The target is a bacterial glyoxalase, and the binder is a nanobody. The site is mostly a face of β-strands, bordered by loops and carrying many aromatic and methionine side chains.

Target sequence: MIKKVAFFSHRSKDVEQDKRFYGELLGLKLAMNHEDKWIEFDTPEGKTIAIETFSPEGTPPTLALETDDIEAEVARLKSEGVEFRGEIMDNKVCKMAFAIDPSGNTVMLHQIEPARLAQMEAAKEAQS

Starting nanobody: EVQLVESGGGLVQAGGSLRLSCVASGITISTFLTAWYRQPPGNERDWVATILVLNEYYADSVKGRFTVSRDNAKNTLYLQMNSLEPEDTATYYCWDYVYDIWGQGTLVTVSS

In silico complex, binder last:
């Protein structure tokens, strides 16, 4: 079942202006900045908005939706006729699959691995 | 112990090729977000290439000459460097998103 929005990512054409927009004007918490190439901002509820500076002009935003069982959800959606690009990808942090919505947009289905989630929660507690 | 180890650097003439490897130990290298950077002698570190999930992205200065790839079975990230120029002389580092860690670097020297 789909549980929540996992994250959004947006292309940035001016990383300094977008850092001001998300961090100062919108007041989102800067959670990660990797070399101004990948930057994460968190909402108070812990949702992530990423901006990135390496994709070409015209790259659309990516919507990622969290599921608690990606294999079951992909199988169910395929049985309903939903088109997918490729197979489920497992990168040891998460599993991902790319569905095509009726308008032709790519939507990522995302499942964080339980071990990675526990590691993230442990890191947050060490920092508080 | 979690670490990334780059290898494959060395001295090569302009126009030559090298393939760099980045081997992860203590973790499985990410299929989400990994990258190569380089630091020319006496200069700041520059972005070279990124793999985000299925897509590869390159700095303008290396497009068409460098190819990044990943071999999940070998837990290794690669950088194939072709048509090398003296300006490509640098220490090359890999980076992985999962632990936000860098390798120690491998030196590439391109002579004219």
């Amino acid at each position: 079942m789909i549980k929540k929005v996992a994250f959004f990512s947006h292309r940035s054409k001016d990383v300094e202006q977008d850092k001001r927009f998300y961090g100062e004007l919108l007041g989102l918490k800067l959670a990660m900045n990797h070399e101004d190439k990948w930057i994460e901002f968190d909402t108070p509820e812990g949702k992530t908005i990423a901006i990135e500076t390496f994709s070409p002009e015209g790259t659309p935003p990516t919507l990622a939706l969290e599921t608690d069982d990606i294999e079951a959800e992909v199988a169910r959606l395929k049985s309903e006729g939903v088109e997918f690009r490729g197979e489920i990808m497992d990168n040891k942090v998460c599993k991902m699959a790319f569905a095509i919505d009726p308008s032709g947009n790519t939507v990522m289905l995302h499942q964080i691995e339980p071990a990675r989630l526990a590691q993230m929660e442990a890191a947050k507690e060490a920092q508080s | 112990e979690v670490q990334l180890v780059e290898s494959g650097g060395g001295l090569v003439q302009a126009g030559g090729s090298l393939r760099l490897s980045c081997v992860a130990s203590g973790i499985t290298i990410s299929t989400f977000l990994t990258a190569w950077y380089r630091q020319p002698p006496g200069n700041e570190r520059d972005w070279v290439a990124t793999i985000l999930v299925l897509n590869e992205y390159y700095a303008d200065s290396v497009k068409g000459r460098f190819t990044v790839s990943r071999d999940n079975a070998k837990n290794t990230l690669y950088l194939q460097m072709n048509s090398l120029e003296p300006e490509d002389t640098a220490t090359y580092y890999c980076w992985d998103y999962v632990y936000d860690i860098w390798g120690q670097g491998t030196l590439v020297t391109v002579s004219s």

Numbering runs sequentially along each chain, without an antibody scheme. Every structure and outcome here is a computed prediction, not an experimental measurement. Each mutant edits the nanobody and is compared with the working design, the best so far.

## Mutant 1

Once histidine is in place of Tyr97 and aspartate in place of Val98, predicted binding is about unchanged. In CDR3, His97 keeps the hydrogen bond to the target's Glu40 but loses its Trp38, while Asp98 trades contact with target Val93 for a hydrogen bond to Asn91. These changes may cancel, and neither edit is kept.

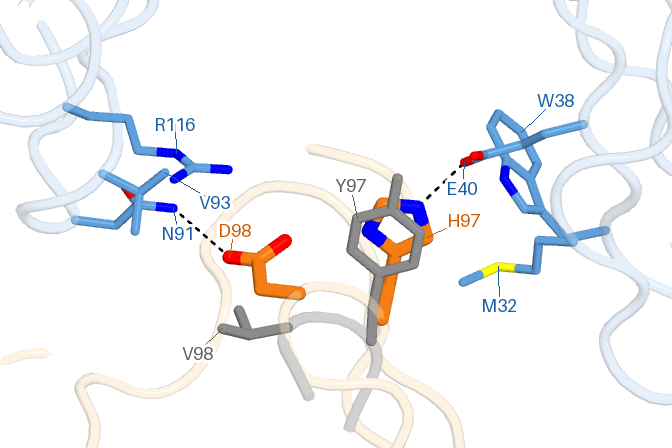
Histidine 97 and aspartate 98 (orange, old side chains gray) near target Trp38, Glu40, Asn91 and Val93 (blue). Throughout, dashed lines are the polar contacts of just the one model drawn; only those that persist from model to model count as bonds in the text.

## Mutant 2

With asparagine in place of Asp100, the modelled complex seems more loosely bound. This CDR3 aspartate only grazes the target's Met32 and His34, yet removing its charge leaves no reliable pose. The contacts don't explain why.

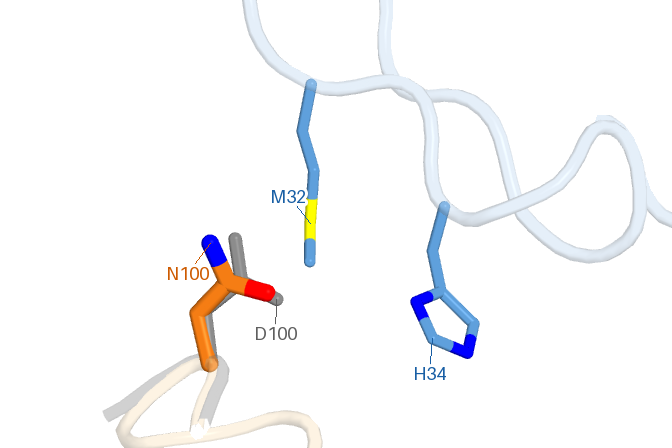
Asparagine 100, overlaid on the earlier pose, near target Met32 and His34.

## Mutant 3

For isoleucine in place of Thr31 and phenylalanine in place of Tyr57, the predicted verdict is a loss. Thr31, in CDR1, hydrogen-bonds to the target's Asn91, and Tyr57, in CDR2, lies along its Phe54, Ser55 and Pro56. Both edits remove a hydroxyl, but the mutant's placement is uncertain and neither can be singled out.

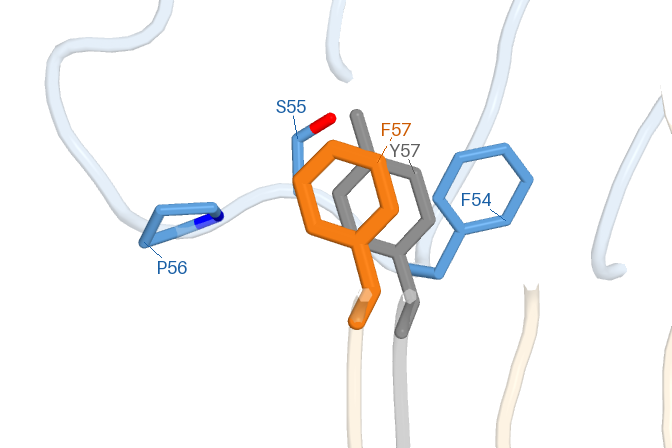
Phenylalanine 57 beside target Phe54, Ser55 and Pro56.

## Mutant 4

Once isoleucine is in place of Thr31 and aspartate in place of Val98, the predicted interaction strengthens greatly. Ile31 gives up threonine's hydrogen bond but reaches beyond the target's Asn91 to Met89, Asp90, Cys94 and Met96, a partly greasy patch that plausibly suits it. Asp98 keeps contact with target Val93 and adds a backbone hydrogen bond with Arg116. The edits share the credit for now, and this becomes the working design.

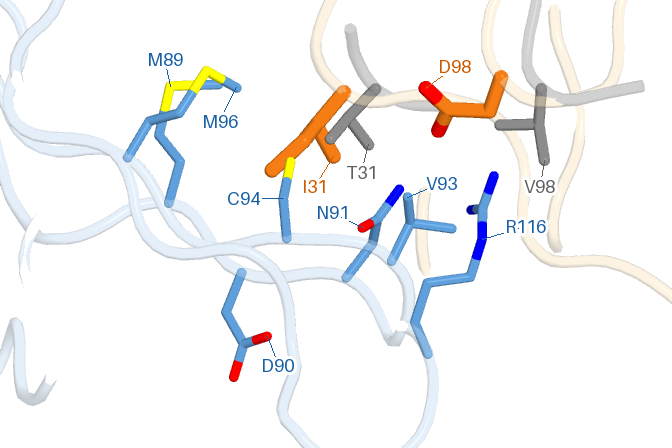
Isoleucine 31 and aspartate 98 with target Met89, Asn91, Val93, Met96 and Arg116.

## Mutant 5

With valine in place of Ile31 and tryptophan in place of Tyr57, the complex is predicted to be far more loosely bound. No dependable pose emerges. Valine may fall short in the target's Met89 patch, or tryptophan may fit poorly along its Phe54 loop.

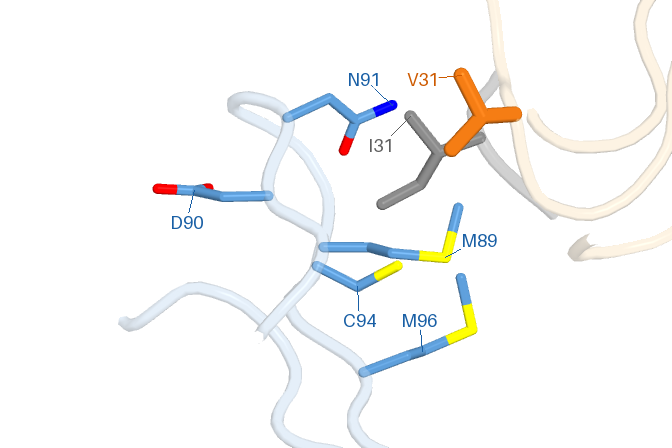
Valine 31, overlaid on the earlier pose, near target Met89, Cys94 and Met96.

## Mutant 6

Histidine in place of Thr50 comes out as a large predicted loss. This small CDR2 residue sits against the target's Phe54. The mutant cannot be placed with confidence, perhaps because there is no room for a ring.

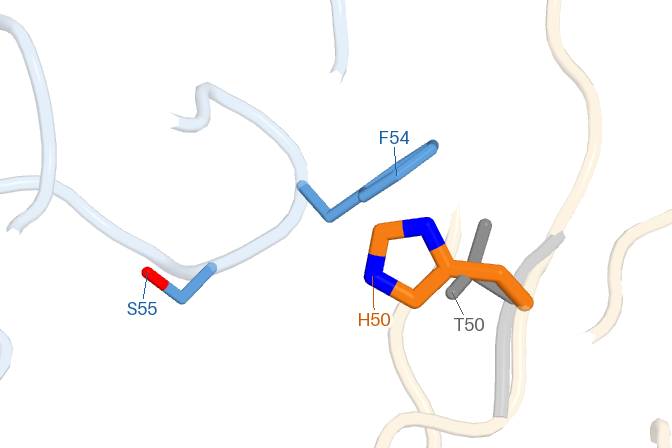
Histidine 50, overlaid on the earlier pose, beside target Phe54 and Ser55.

## Mutant 7

Once alanine is in place of Val53, the modelled interaction strengthens. In the working design this CDR2 valine touches the target's Met89 and Phe98; alanine keeps only Phe98. The binder's Leu54 also leaves Met89, while its Asp98 gains a hydrogen bond to target Asn91. A smaller side chain may let the loops settle better. Ala53 joins the working design.

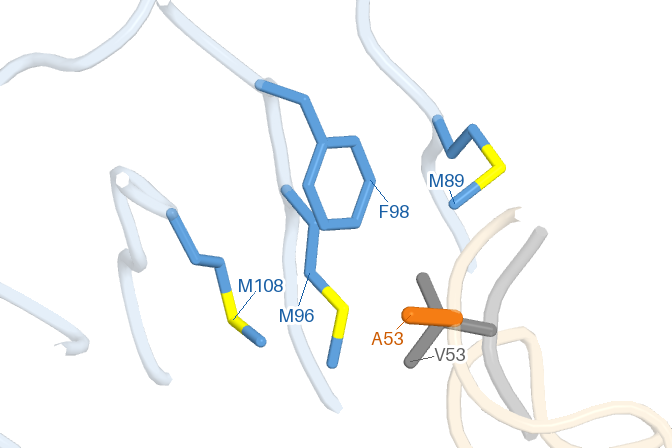
Alanine 53 near target Met89, Met96 and Phe98.

## Mutant 8

With lysine in place of Ile31, the modelled complex seems about as tightly bound. Lysine loses the target's Met89, Cys94 and Met96, but hydrogen-bonds to the backbone of its Asp90 and, through its own backbone, to Asn91. Polar bonds apparently can stand in for hydrophobic contact here. Ile31 stays.

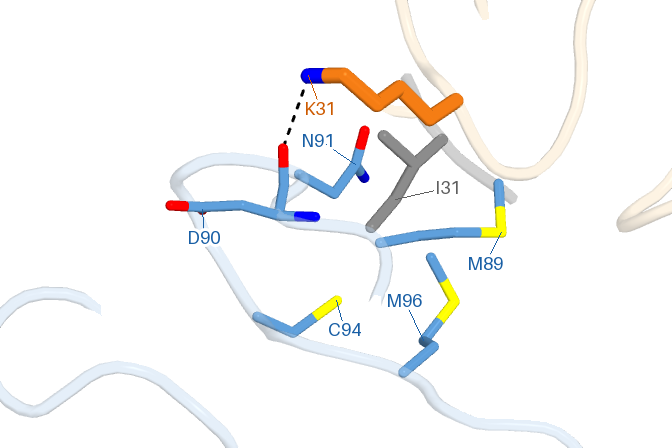
Lysine 31 near target Met89, Asp90 and Asn91.

## Mutant 9

For glutamine in place of Thr50 and glutamate in place of Asp98, the computed verdict is a heavy loss. Both side chains grow, one against the target's Phe54, the other beside its Asn91 and Val93, and the pose becomes uncertain. Crowding at position 50 would fit the histidine result, though glutamate may contribute.

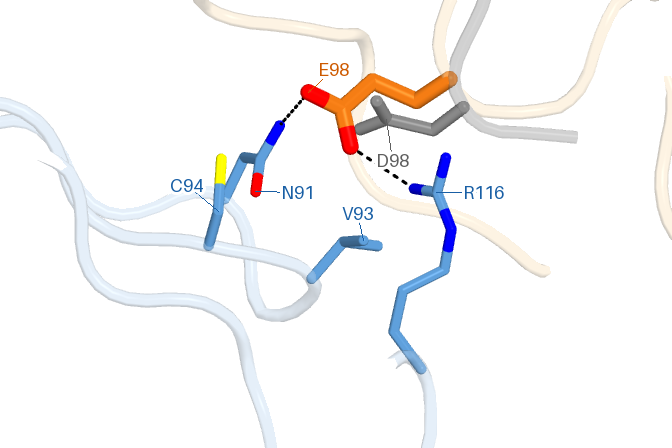
Glutamate 98 near target Asn91, Val93 and Arg116.

## Mutant 10

Once lysine is in place of Tyr57, the predicted interaction weakens sharply, with no trustworthy pose. This lone edit shows that position 57 matters. A flexible, charged chain probably cannot replace a flat ring along the target's Phe54, Ser55 and Pro56.

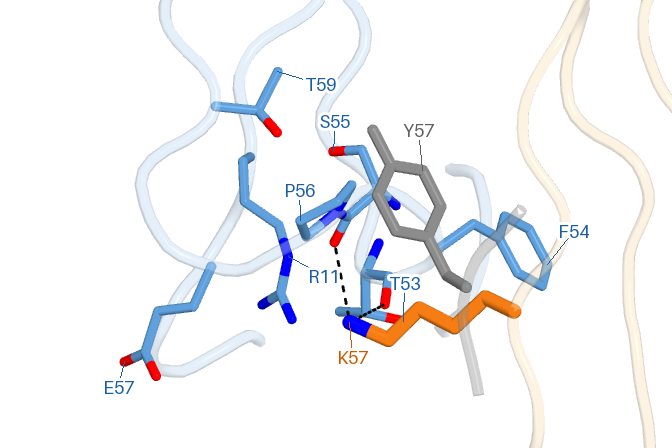
Lysine 57 by target Phe54, Ser55 and Pro56.

## Mutant 11

With glutamine in place of Ile31, the computed complex seems more loosely bound. Of the target patch that isoleucine covers, glutamine touches only Met89. It appears to give up hydrophobic contact without earning lysine's compensating hydrogen bonds.

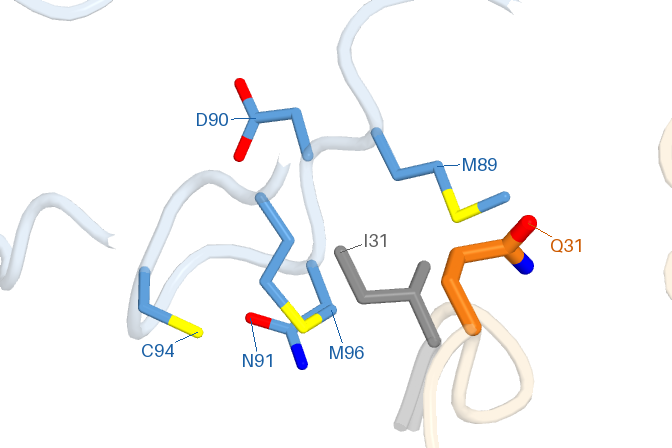
Glutamine 31 near target Met89, Asn91 and Met96.

## Mutant 12

Threonine in place of Tyr57 with isoleucine in place of Asp98 gives a large predicted loss. The pair removes the ring along the target's Phe54 loop and the carboxylate near its Asn91, leaving no convincing pose. Losing the ring could be enough, but the effects are not separated.

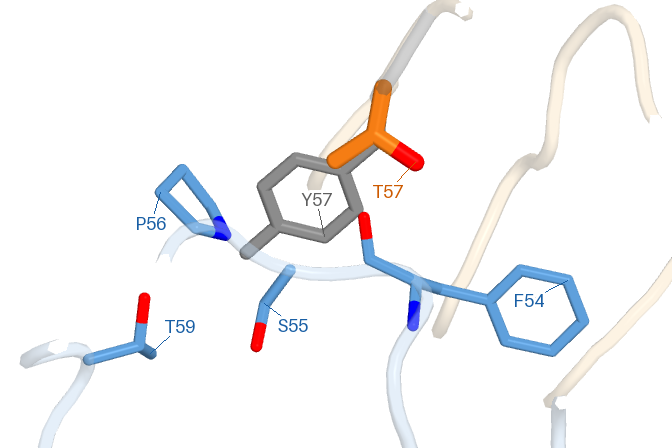
Threonine 57, overlaid on the earlier pose, by target Phe54, Ser55 and Pro56.

## Mutant 13

Once proline is in place of Tyr97 and glycine in place of Asp100, predicted binding weakens greatly. Tyr97 rests against the target's Met32 and Trp38 and hydrogen-bonds to its Glu40, while Asp100 touches Met32. The mutant has no reliable placement; besides removing these side chains, proline and glycine could both reshape CDR3.

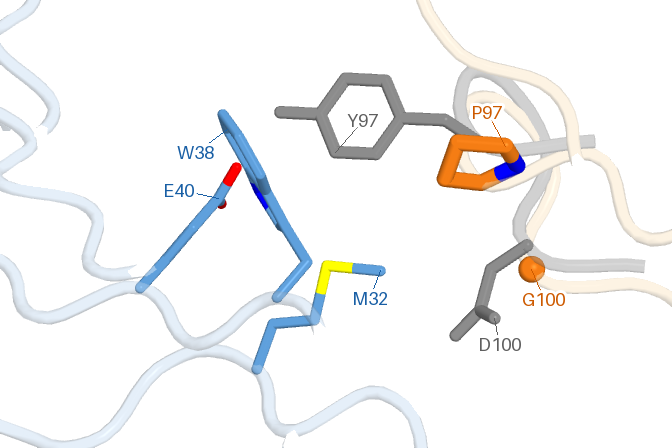
Proline 97 and glycine 100, overlaid on the earlier pose, near target Met32, Trp38 and Glu40.

## Mutant 14

With glutamate in place of Phe32 and isoleucine in place of Tyr57, the modelled complex seems less tightly bound. In CDR1, Phe32 nestles among the target's Phe7, Trp38, Met96 and Met108. Glutamate keeps only Met96 of these, adding Cys94 and a hydrogen bond to His110, while Ile57 loses target Pro56. The new polar contacts probably fail to repay the lost ring contacts.

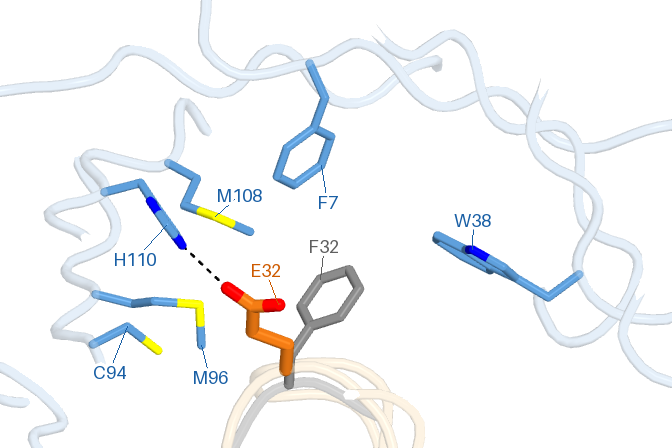
Glutamate 32 among target Phe7, Trp38, Met96 and His110.

## Mutant 15

For valine in place of Leu54 and leucine in place of Tyr97, the predicted verdict is a large loss. Val54, in CDR2, still touches the target's Phe98 but no longer its Arg85. Leu97 retains target Met32 and Trp38 but cannot hydrogen-bond to Glu40. Histidine kept that bond in a neutral mutant, so it may matter, though neither edit is tested alone.

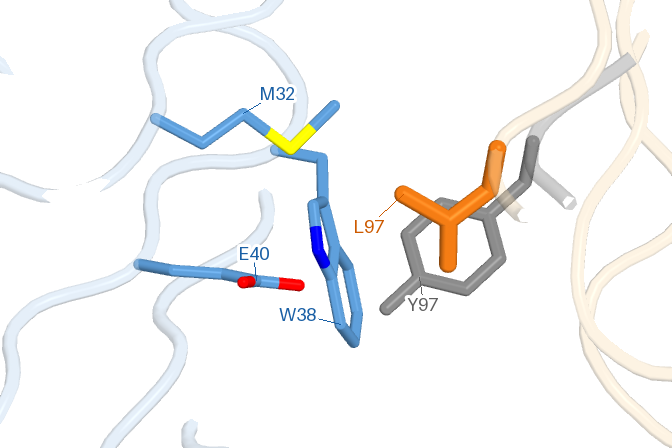
Leucine 97 near target Met32, Trp38 and Glu40.

## Mutant 16

Once glycine is in place of Asp98, the predicted interaction persists essentially unaltered. Contacts with the target's Asn91, Val93 and Arg116 disappear at little apparent cost. This suggests that Ile31 supplies much of the gain in mutant 4, although simply removing Val98 could also help. Asp98 stays.

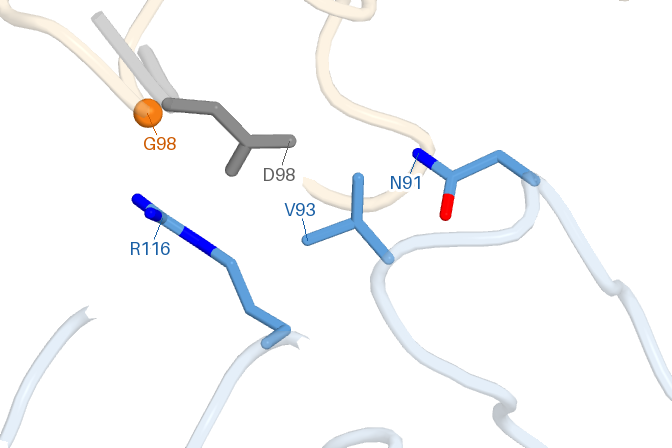
Glycine 98 near target Asn91, Val93 and Arg116.

## Mutant 17

With serine in place of Phe32 and phenylalanine in place of Leu33, the modelled complex seems far more loosely bound, and its pose is uncertain. Serine likely leaves the hollow by the target's Phe7 unfilled, while phenylalanine may crowd its Trp38 and Phe54, where Leu33 sits. Either could be responsible.

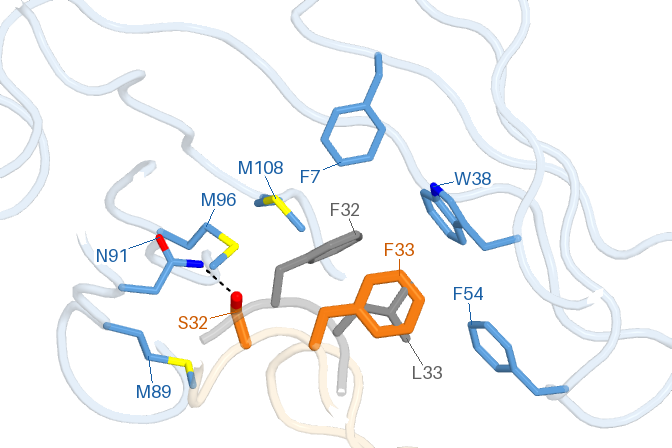
Serine 32 and phenylalanine 33 near target Phe7, Trp38, Phe54 and Met96.

## What this target wants

The best design is mutant 7, carrying Ile31, Ala53 and Asp98. It is predicted to bind far better than the start, with a confidently modelled interface.

Final nanobody: EVQLVESGGGLVQAGGSLRLSCVASGITISIFLTAWYRQPPGNERDWVATILALNEYYADSVKGRFTVSRDNAKNTLYLQMNSLEPEDTATYYCWDYDYDIWGQGTLVTVSS

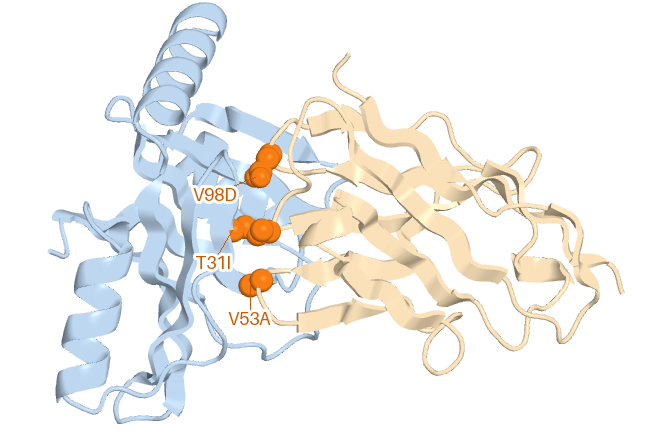
The final complex, target pale blue and binder pale orange, with changed side chains as orange spheres.

The predictions favor aromatic side chains at three binder positions: Phe32 in the hollow by the target's Phe7 and Trp38, Tyr57 along its Phe54 loop, and Tyr97 hydrogen-bonded to its Glu40. The evidence for Phe32 and Tyr97 comes only from paired edits. The binder's Tyr37, Trp47, Trp95 and Trp102, never varied, cover the target's Met32, His34, Glu35 and Lys37.

At binder position 31, the predictions favor isoleucine against the target's Met89 and Met96, or lysine bonding to its Asp90 backbone, over glutamine. They favor small residues at 50 and 53 and keeping aspartate at 100, while 98 tolerates glycine. They argue against bulk at 50, lysine at 57, and trading the aromatic rings for small or charged side chains.